# Designing a nanobody against holo-[acyl-carrier-protein] synthase

The target was an alphaproteobacterial holo-[acyl-carrier-protein] synthase, the enzyme that attaches phosphopantetheine to acyl carrier protein. The site lay mainly across its β-strands, bordered by a helix and a short loop.

Target sequence: MIIGIGTDMTVTARIEASCQRLGNRFLDRIFTSAEQSESITRGSRRMDFLASRFAAKEAVWKAINADRQAVIALNEIEILPDPSGAPKVTLYGSALNVARAKGLKNWQIDISLSDESGLALAFVVFSAP

Starting nanobody: QVQLQESGGGLVQAGGSLRLSCAASRSIPNLLATNWYRQPPGMQRELVATILNDGDIYYADSVKGRFTISRDRARNTVYLQMNSLKPEDTGVYYCNAVVLRLSSRGFEHYWGQGTQVTVSS

Predicted complex (target, then binder):
């Protein structure tokens, strides 16, 4: 059963500008240390990776928090590649608590990402049996 | 099926203005954004302006203050008003709509055929 869906689109240049202007303050507020470390391995694609995760976090936030009742920080939503390379969502803190409250023990988050031509796109489905 | 048709391109002297239109053949369900891209001669296509379905707007730095994107929902049309045109604005301008496909849980892009803009010095 679908509990919520979320979509987001982020312009990569906006993320790059925030990184240049705010440095570690921006990175630490939005991204986990694991996401930041992974981004460094992407070389020239680092900003595409970060923009992709920003869009993904916003889409996850919208999918689990459609009633807008919870305070959830974006660094509580982590999206990293699993062993196959596919994006895997892990929730912490308030994000995890909200998902458990709405989806009980068997909640699931499925995510589709795309980045091309300066746009980072995310589509999220939040579901439970 | 949704089709996008650009119009309004042409030859204009530097400092002049053009208004591009991107008309959709019908209302686009699950539309996320409509974008204008341009492809300068011999270069890769680049994003120029974006209007999100919720009304938020982005412009590339090279056109900010000179170009304005707007939307007429009743006519299924998005406009790009281009003022103070420069030779560097020369290229083929493409309209792009990004649509969510719930059944495939993916994204679909619709592209127009493009309209040539040539700015002479």
């Amino acid at each position: 059963m679908i509990i919520g869906i979320g979509t987001d689109m982020t312009v990569t240049a906006r993320i790059e500008a925030s990184c240049q202007r705010l440095g570690n303050r921006f990175l630490d507020r939005i991204f986990t240390s694991a996401e930041q470390s992974e981004s460094i391995t992407r070389g020239s694609r680092r900003m595409d990776f970060l923009a992709s995760r920003f869009a993904a976090k916003e889409a996850v936030w919208k999918a689990i928090n459609a009633d807008r009742q919870a305070v959830i920080a974006l660094n509580e939503i982590e999206i990293l590649p699993d062993p196959s390379g596919a994006p895997k969502v892990t929730l912490y803190g308030s994000a995890l608590n909200v998902a458990r409250a709405k989806g009980l023990k068997n909640w699931q988050i499925d995510i589709s990402l795309s980045d091309e031509s300066g746009l980072a796109l995310a589509f999220v489905v939040f579901s439970a049996p | 099926q949704v089709q996008l048709q650009e119009s309004g391109g042409g030859l204009v002297q530097a400092g002049g203005s053009l208004r591009l239109s991107c008309a959709a053949s019908r209302s686009i369900p699950n539309l996320l954004a409509t974008n204008w891209y341009r492809q300068p001669p011999g270069m890769q296509r680049e994003l120029v302006a974006t209007i999100l379905n919720d009304g938020d707007i982005y412009y590339a730095d090279s056109v900010k203050g000179r170009f304005t994107i707007s939307r007429d929902r009743a006519r299924n049309t998005v406009y790009l008003q281009m003022n103070s045109l420069k030779p560097e604005d020369t290229g083929v301008y493409y309209c792009n709509a990004v649509v969510l496909r719930l059944s495939s849980r993916g994204f679909e892009h619709y592209w127009g055929q493009g309209t040539q803009v040539t700015v002479s010095s």

Nothing was measured in the laboratory: all structures and effects on binding were computed. Numbering is sequential along each chain and follows no antibody scheme.

In the starting model, the nanobody's third complementarity-determining region (CDR3) covered target Leu121 and Phe123. CDR1 and CDR2 met target Met9, CDR2 also reached Val11 and Arg14, and framework Tyr37 hydrogen-bonded to the backbone of target Ser117.

## CDR3 and its neighbors on the strands

Mutating glycine 106 to serine in CDR3 was predicted to strengthen binding greatly. Neither residue kept a stable contact with the target, so contacts did not explain the gain. Serine allows fewer backbone conformations than glycine and may have steadied the loop. This candidate became the current lead.

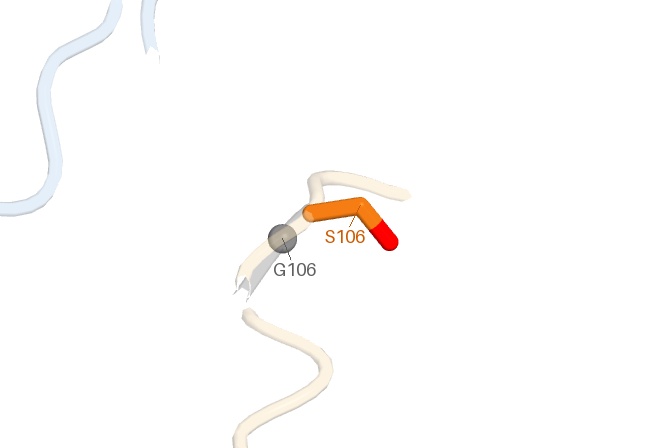
Glycine 106 to serine, with the old side chain gray and the new one orange; target residues, blue in close-ups, are too distant to appear here. The close-ups each come from a single predicted structure, whose polar contacts are dashed; the description keeps to bonds found in a majority of the models.

A candidate combining leucine 32 to valine, tyrosine 58 to valine and phenylalanine 107 to tyrosine scored far below the current lead. Leu32 in CDR1 had grazed target Thr7 and Leu121, Tyr58 in CDR2 had rested on target Val11 and Arg14, and Phe107 in CDR3 had covered target Ser114, Leu121, Ala122 and Phe123. The candidate could not be placed reliably and was dropped. Lost aromatic packing at 58 or a buried hydroxyl at 107 could have been responsible.

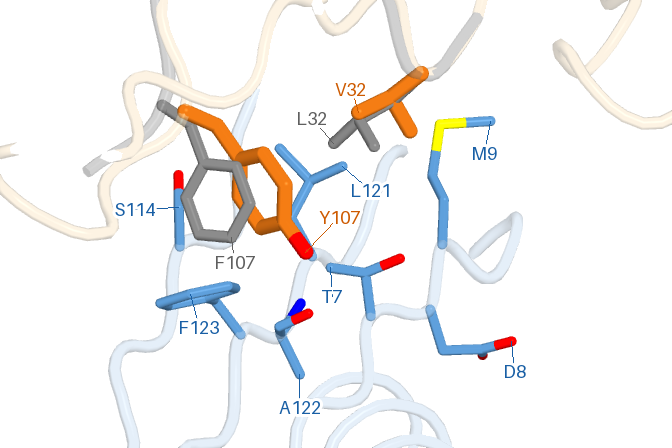
Phenylalanine 107 to tyrosine and leucine 32 to valine, superimposed on the earlier pose near target Thr7, Leu121 and Phe123.

Predicted affinity decreased sharply with threonine 50 to phenylalanine, valine 98 to tyrosine and phenylalanine 107 to tryptophan. Thr50 in CDR2 had only brushed target Met9 and Val11, while Val98 and Phe107 in CDR3 shared target Leu121. No dependable binding arrangement emerged. All three side chains grew, suggesting crowding, and none was kept.

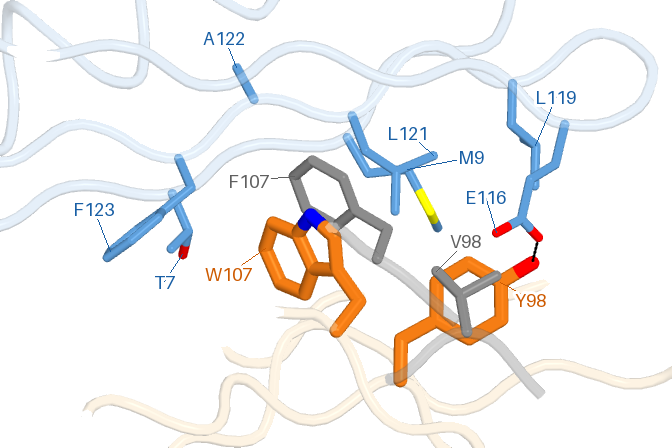
Phenylalanine 107 to tryptophan and valine 98 to tyrosine, with target Met9, Leu119, Leu121 and Phe123.

On its own, phenylalanine 107 to arginine was computed to be unfavorable. The nanobody adopted a different pose, with Arg107 against target Ile3 and Leu104 instead of the patch around Leu121 and Phe123. That largely nonpolar patch probably offered too little compensation for burying a charge, and the current lead kept its phenylalanine.

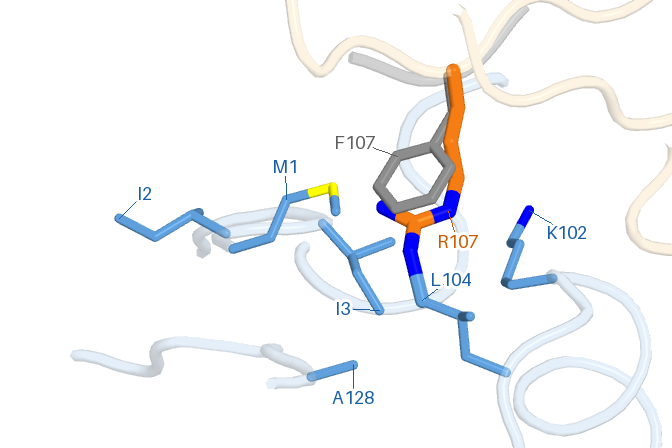
Phenylalanine 107 to arginine, with the earlier binder superimposed on the new pose near target Ile3 and Leu104.

## CDR2 and the helix

Together, leucine 52 to alanine and tyrosine 58 to arginine were predicted to weaken binding severely. In the current lead, these CDR2 residues lay against the target, Leu52 at Met9 and Tyr58 at Val11 and Arg14. The candidate had no trustworthy pose and was set aside. Arginine at 58 would replace a flat ring with a positive charge beside target Arg14, a plausible but unisolated cause.

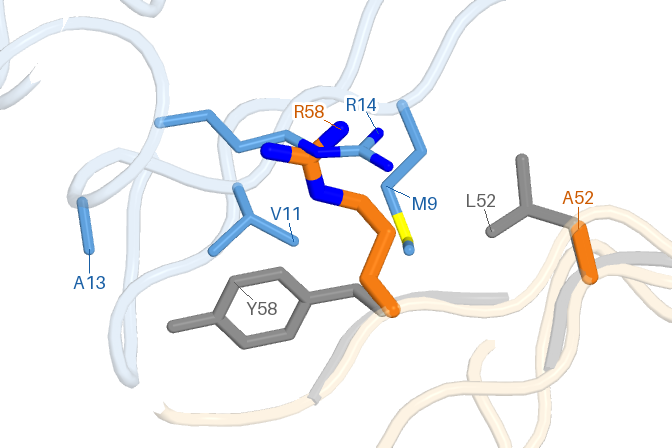
Tyrosine 58 to arginine and leucine 52 to alanine, overlaid on the earlier pose beside target Met9, Val11 and Arg14.

## CDR3 from target Phe123 to Glu116

Changing leucine 102 to serine, arginine 105 to proline and histidine 109 to proline was computed to be highly unfavorable. Binder Leu102 and Arg105 had both touched target Phe123, the Arg105 backbone had hydrogen-bonded to target Ser112, and His109 had engaged target Glu116. The candidate's placement was uncertain, and it was discarded. Proline lacks an amide hydrogen and restricts the backbone, so two prolines may have distorted CDR3.

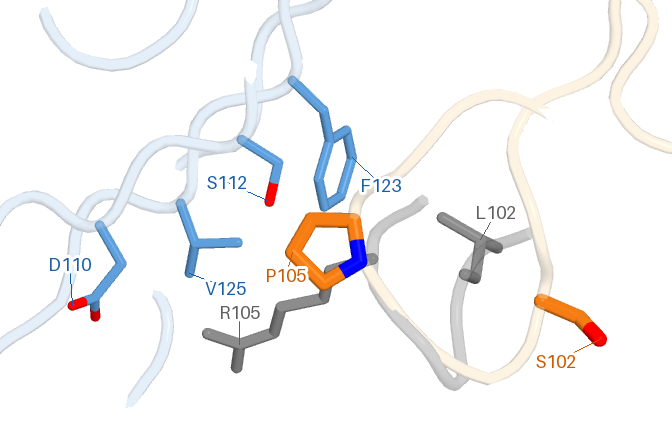
Arginine 105 to proline and leucine 102 to serine, overlaid on the earlier pose with target Asp110, Ser112, Phe123 and Val125.

The single mutation histidine 109 to serine was predicted to diminish binding greatly. Histidine had both hydrogen-bonded to target Glu116 and lain against it, whereas serine scarcely reached it. The position appeared to need a longer side chain, and His109 stayed in the current lead.

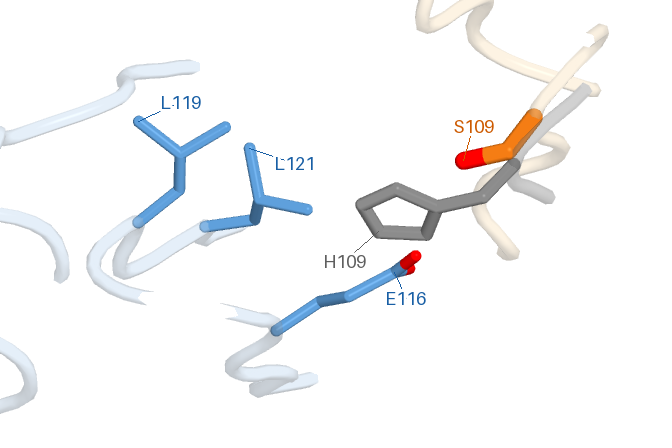
Histidine 109 to serine beside target Glu116, Leu119 and Leu121.

## CDR1 and the center of the sheet

With leucine 32 to tyrosine and valine 98 to isoleucine, predicted affinity increased. Where leucine had made only glancing contact, Tyr32 lay against target Thr7 and hydrogen-bonded to both Thr7 and the backbone of Asp8. Ile98 kept valine's contact with target Leu121 while supplying more nonpolar surface.

Elsewhere, binder Leu47 gained contact with target Leu119, and binder Leu100 and Phe107 with target Thr7, although Phe107 left target Ser114. The new hydrogen bonds offered an attractive explanation, but neither mutation was tested alone. Both were carried into the current lead.

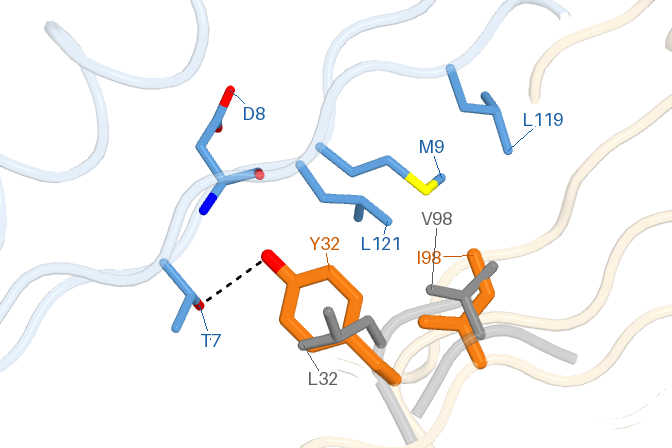
Leucine 32 to tyrosine and valine 98 to isoleucine, with target Thr7, Asp8, Met9 and Leu121.

The combination of tyrosine 32 to arginine, isoleucine 57 to valine and leucine 100 to serine scored far below the current lead. The pose changed, and Arg32 lay by target Gly103 and Leu104, away from tyrosine's hydrogen-bond partners. CDR2 residue 57 lost its backbone hydrogen bond to target Arg14, and CDR3 residue 100 lost target Thr7 and Phe123. Added charge and reduced nonpolar surface may have undermined the original pose. The candidate was rejected.

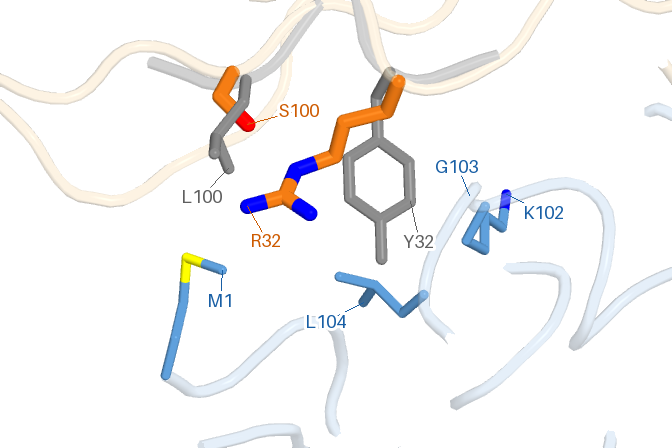
Tyrosine 32 to arginine and leucine 100 to serine, with the earlier binder superimposed on the new pose near target Gly103 and Leu104.

## The hydrophobic patch and its rim

Leucine 52 to serine, leucine 102 to methionine and histidine 109 to methionine were jointly predicted to boost binding. Ser52 gave up contact with target Met9, and Met102 preserved contact with target Phe123. His109 had by now been touching target Glu116 without a hydrogen bond; Met109 kept that contact and also reached target Leu119. A long, flexible, nonpolar side chain may have suited a gap that serine could not span, although its contribution was not isolated.

Binder Tyr32 also settled against target Asp8 and Met9, framework Trp111 shifted from target Glu116 to Ser117, and framework Leu47 lost target Leu119. This candidate became the current lead.

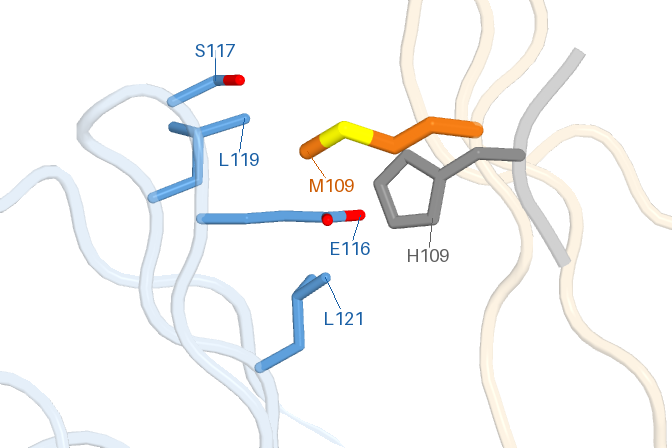
Histidine 109 to methionine, with target Glu116, Ser117, Leu119 and Leu121.

Pairing arginine 105 to isoleucine with phenylalanine 107 to methionine was computed to be strongly unfavorable. Local changes were modest: Ile105 retained the backbone hydrogen bond to target Ser112 and contact with Phe123 and Val125, while Met107 lost only target Thr7. Farther away, however, binder Tyr32 lost its hydrogen bonds and binder Asp56 its salt bridge to target Arg14. New contacts from binder Leu47 and Met109 to target Leu119 and Leu121, respectively, apparently did not compensate. The mutations may have subtly reseated the nanobody, and neither was retained.

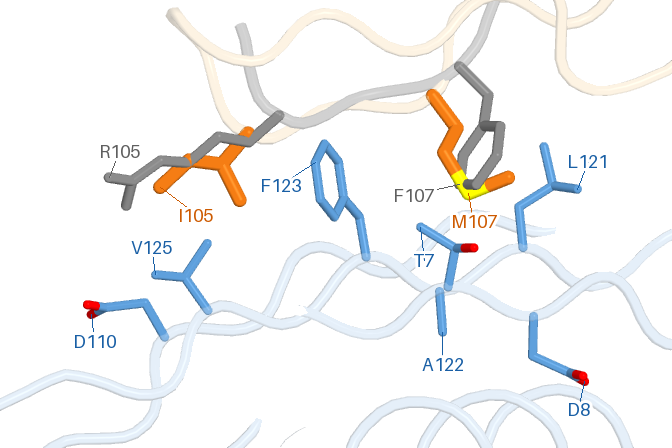
Phenylalanine 107 to methionine and arginine 105 to isoleucine, near target Thr7, Leu121, Phe123 and Val125.

Predicted affinity decreased steeply for alanine 33 to serine, tyrosine 58 to valine and phenylalanine 107 to tyrosine. Ala33 in CDR1 had touched target Met9, Tyr58 had covered target Val11 and Arg14, and Phe107 had occupied the hydrophobic patch. No convincing complex was obtained, and the current lead stood. The mutations at 58 and 107 had appeared together before with the same result, casting suspicion on the pair without separating their effects.

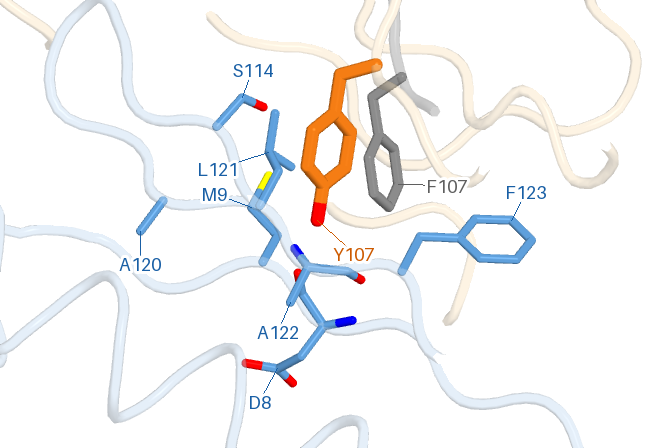
Phenylalanine 107 to tyrosine, overlaid on the earlier pose with target Leu121, Ala122 and Phe123.

## Around target Thr7 and Leu121

Mutating tyrosine 32 to phenylalanine and leucine 100 to phenylalanine was predicted to weaken binding markedly. Phe32 touched target Thr7, Asp8 and Leu121 but, lacking the hydroxyl, made neither hydrogen bond. Phe100 kept target Phe123 and exchanged Thr7 for Ser112. Binder Arg105, Met109 and Trp111 lost target Val125, Leu119 and Ser117, respectively. Either the missing hydroxyl or the added bulk at 100 could have contributed, and both mutations were dropped.

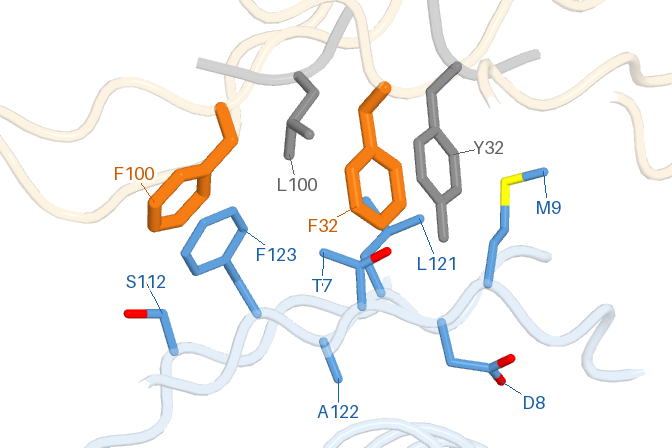
Tyrosine 32 to phenylalanine and leucine 100 to phenylalanine, with target Thr7, Asp8, Ser112 and Phe123.

A candidate carrying only isoleucine 98 to serine scored far below the current lead. Isoleucine, like valine before it, had rested on target Leu121; with serine, the nanobody could not be positioned reliably. A small polar group probably left this nonpolar spot poorly filled. Ile98 was retained.

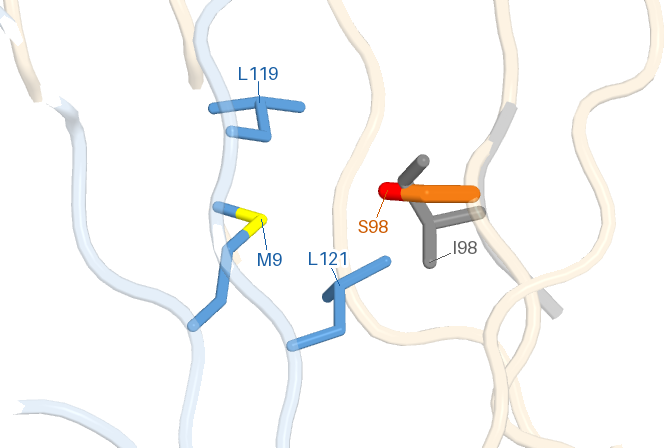
Isoleucine 98 to serine, superimposed on the earlier pose near target Met9, Leu119 and Leu121.

Tyrosine 32 to leucine, aspartate 56 to serine and isoleucine 57 to threonine were together predicted to diminish binding. Leu32 merely skimmed target Thr7, Met9 and Leu121, without tyrosine's hydrogen bonds. In CDR2, the salt bridge and backbone hydrogen bond to target Arg14 disappeared. Binder Thr50 gained target Met9, but binder Phe107, Met109 and Trp111 lost target Thr7, Leu119 and Ser117, respectively. Losing polar anchors in both loops was a likely cause, and the candidate was not adopted.

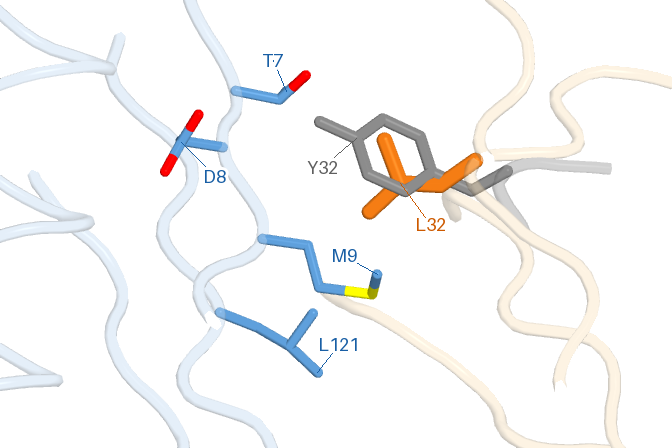
Tyrosine 32 to leucine beside target Thr7, Asp8, Met9 and Leu121.

## The whole interface

The best design carried glycine 106 to serine, leucine 32 to tyrosine, valine 98 to isoleucine, leucine 52 to serine, leucine 102 to methionine and histidine 109 to methionine. It scored far above the starting nanobody, and its interface was predicted with confidence.

Final nanobody: QVQLQESGGGLVQAGGSLRLSCAASRSIPNLYATNWYRQPPGMQRELVATISNDGDIYYADSVKGRFTISRDRARNTVYLQMNSLKPEDTGVYYCNAIVLRMSSRSFEMYWGQGTQVTVSS

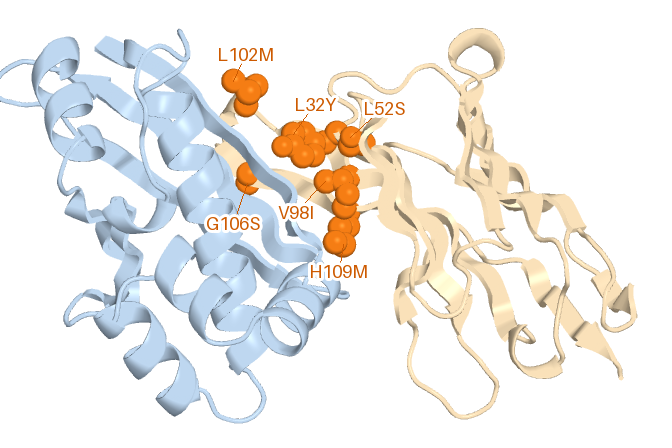
The final complex, with the target pale blue, the binder pale orange and side chains that differ from the start shown as orange spheres.

The predictions favored a binder that covered target Leu121 and Phe123 with well-fitted nonpolar side chains: phenylalanine at 107, isoleucine or valine at 98, leucine at 100, and methionine or leucine at 102. They preferred serine to glycine at 106, and at 109 a residue long enough to reach target Glu116, such as histidine or methionine.

Around this core, the favored design had Tyr32 hydrogen-bonding to target Thr7 and Asp8, and Asp56, Tyr58 and the Ile57 backbone holding target Arg14. Binder Tyr37 and the Arg105 backbone secured target Ser117 and Ser112, whereas contact from binder position 52 appeared dispensable.

Single mutations argued directly against serine at 98 or 109 and arginine at 107. With less certainty, combined mutations argued against other replacements of Phe107, larger aromatics at 50, 98 or 100, prolines at 105 and 109, and giving up either Tyr32 or Tyr58.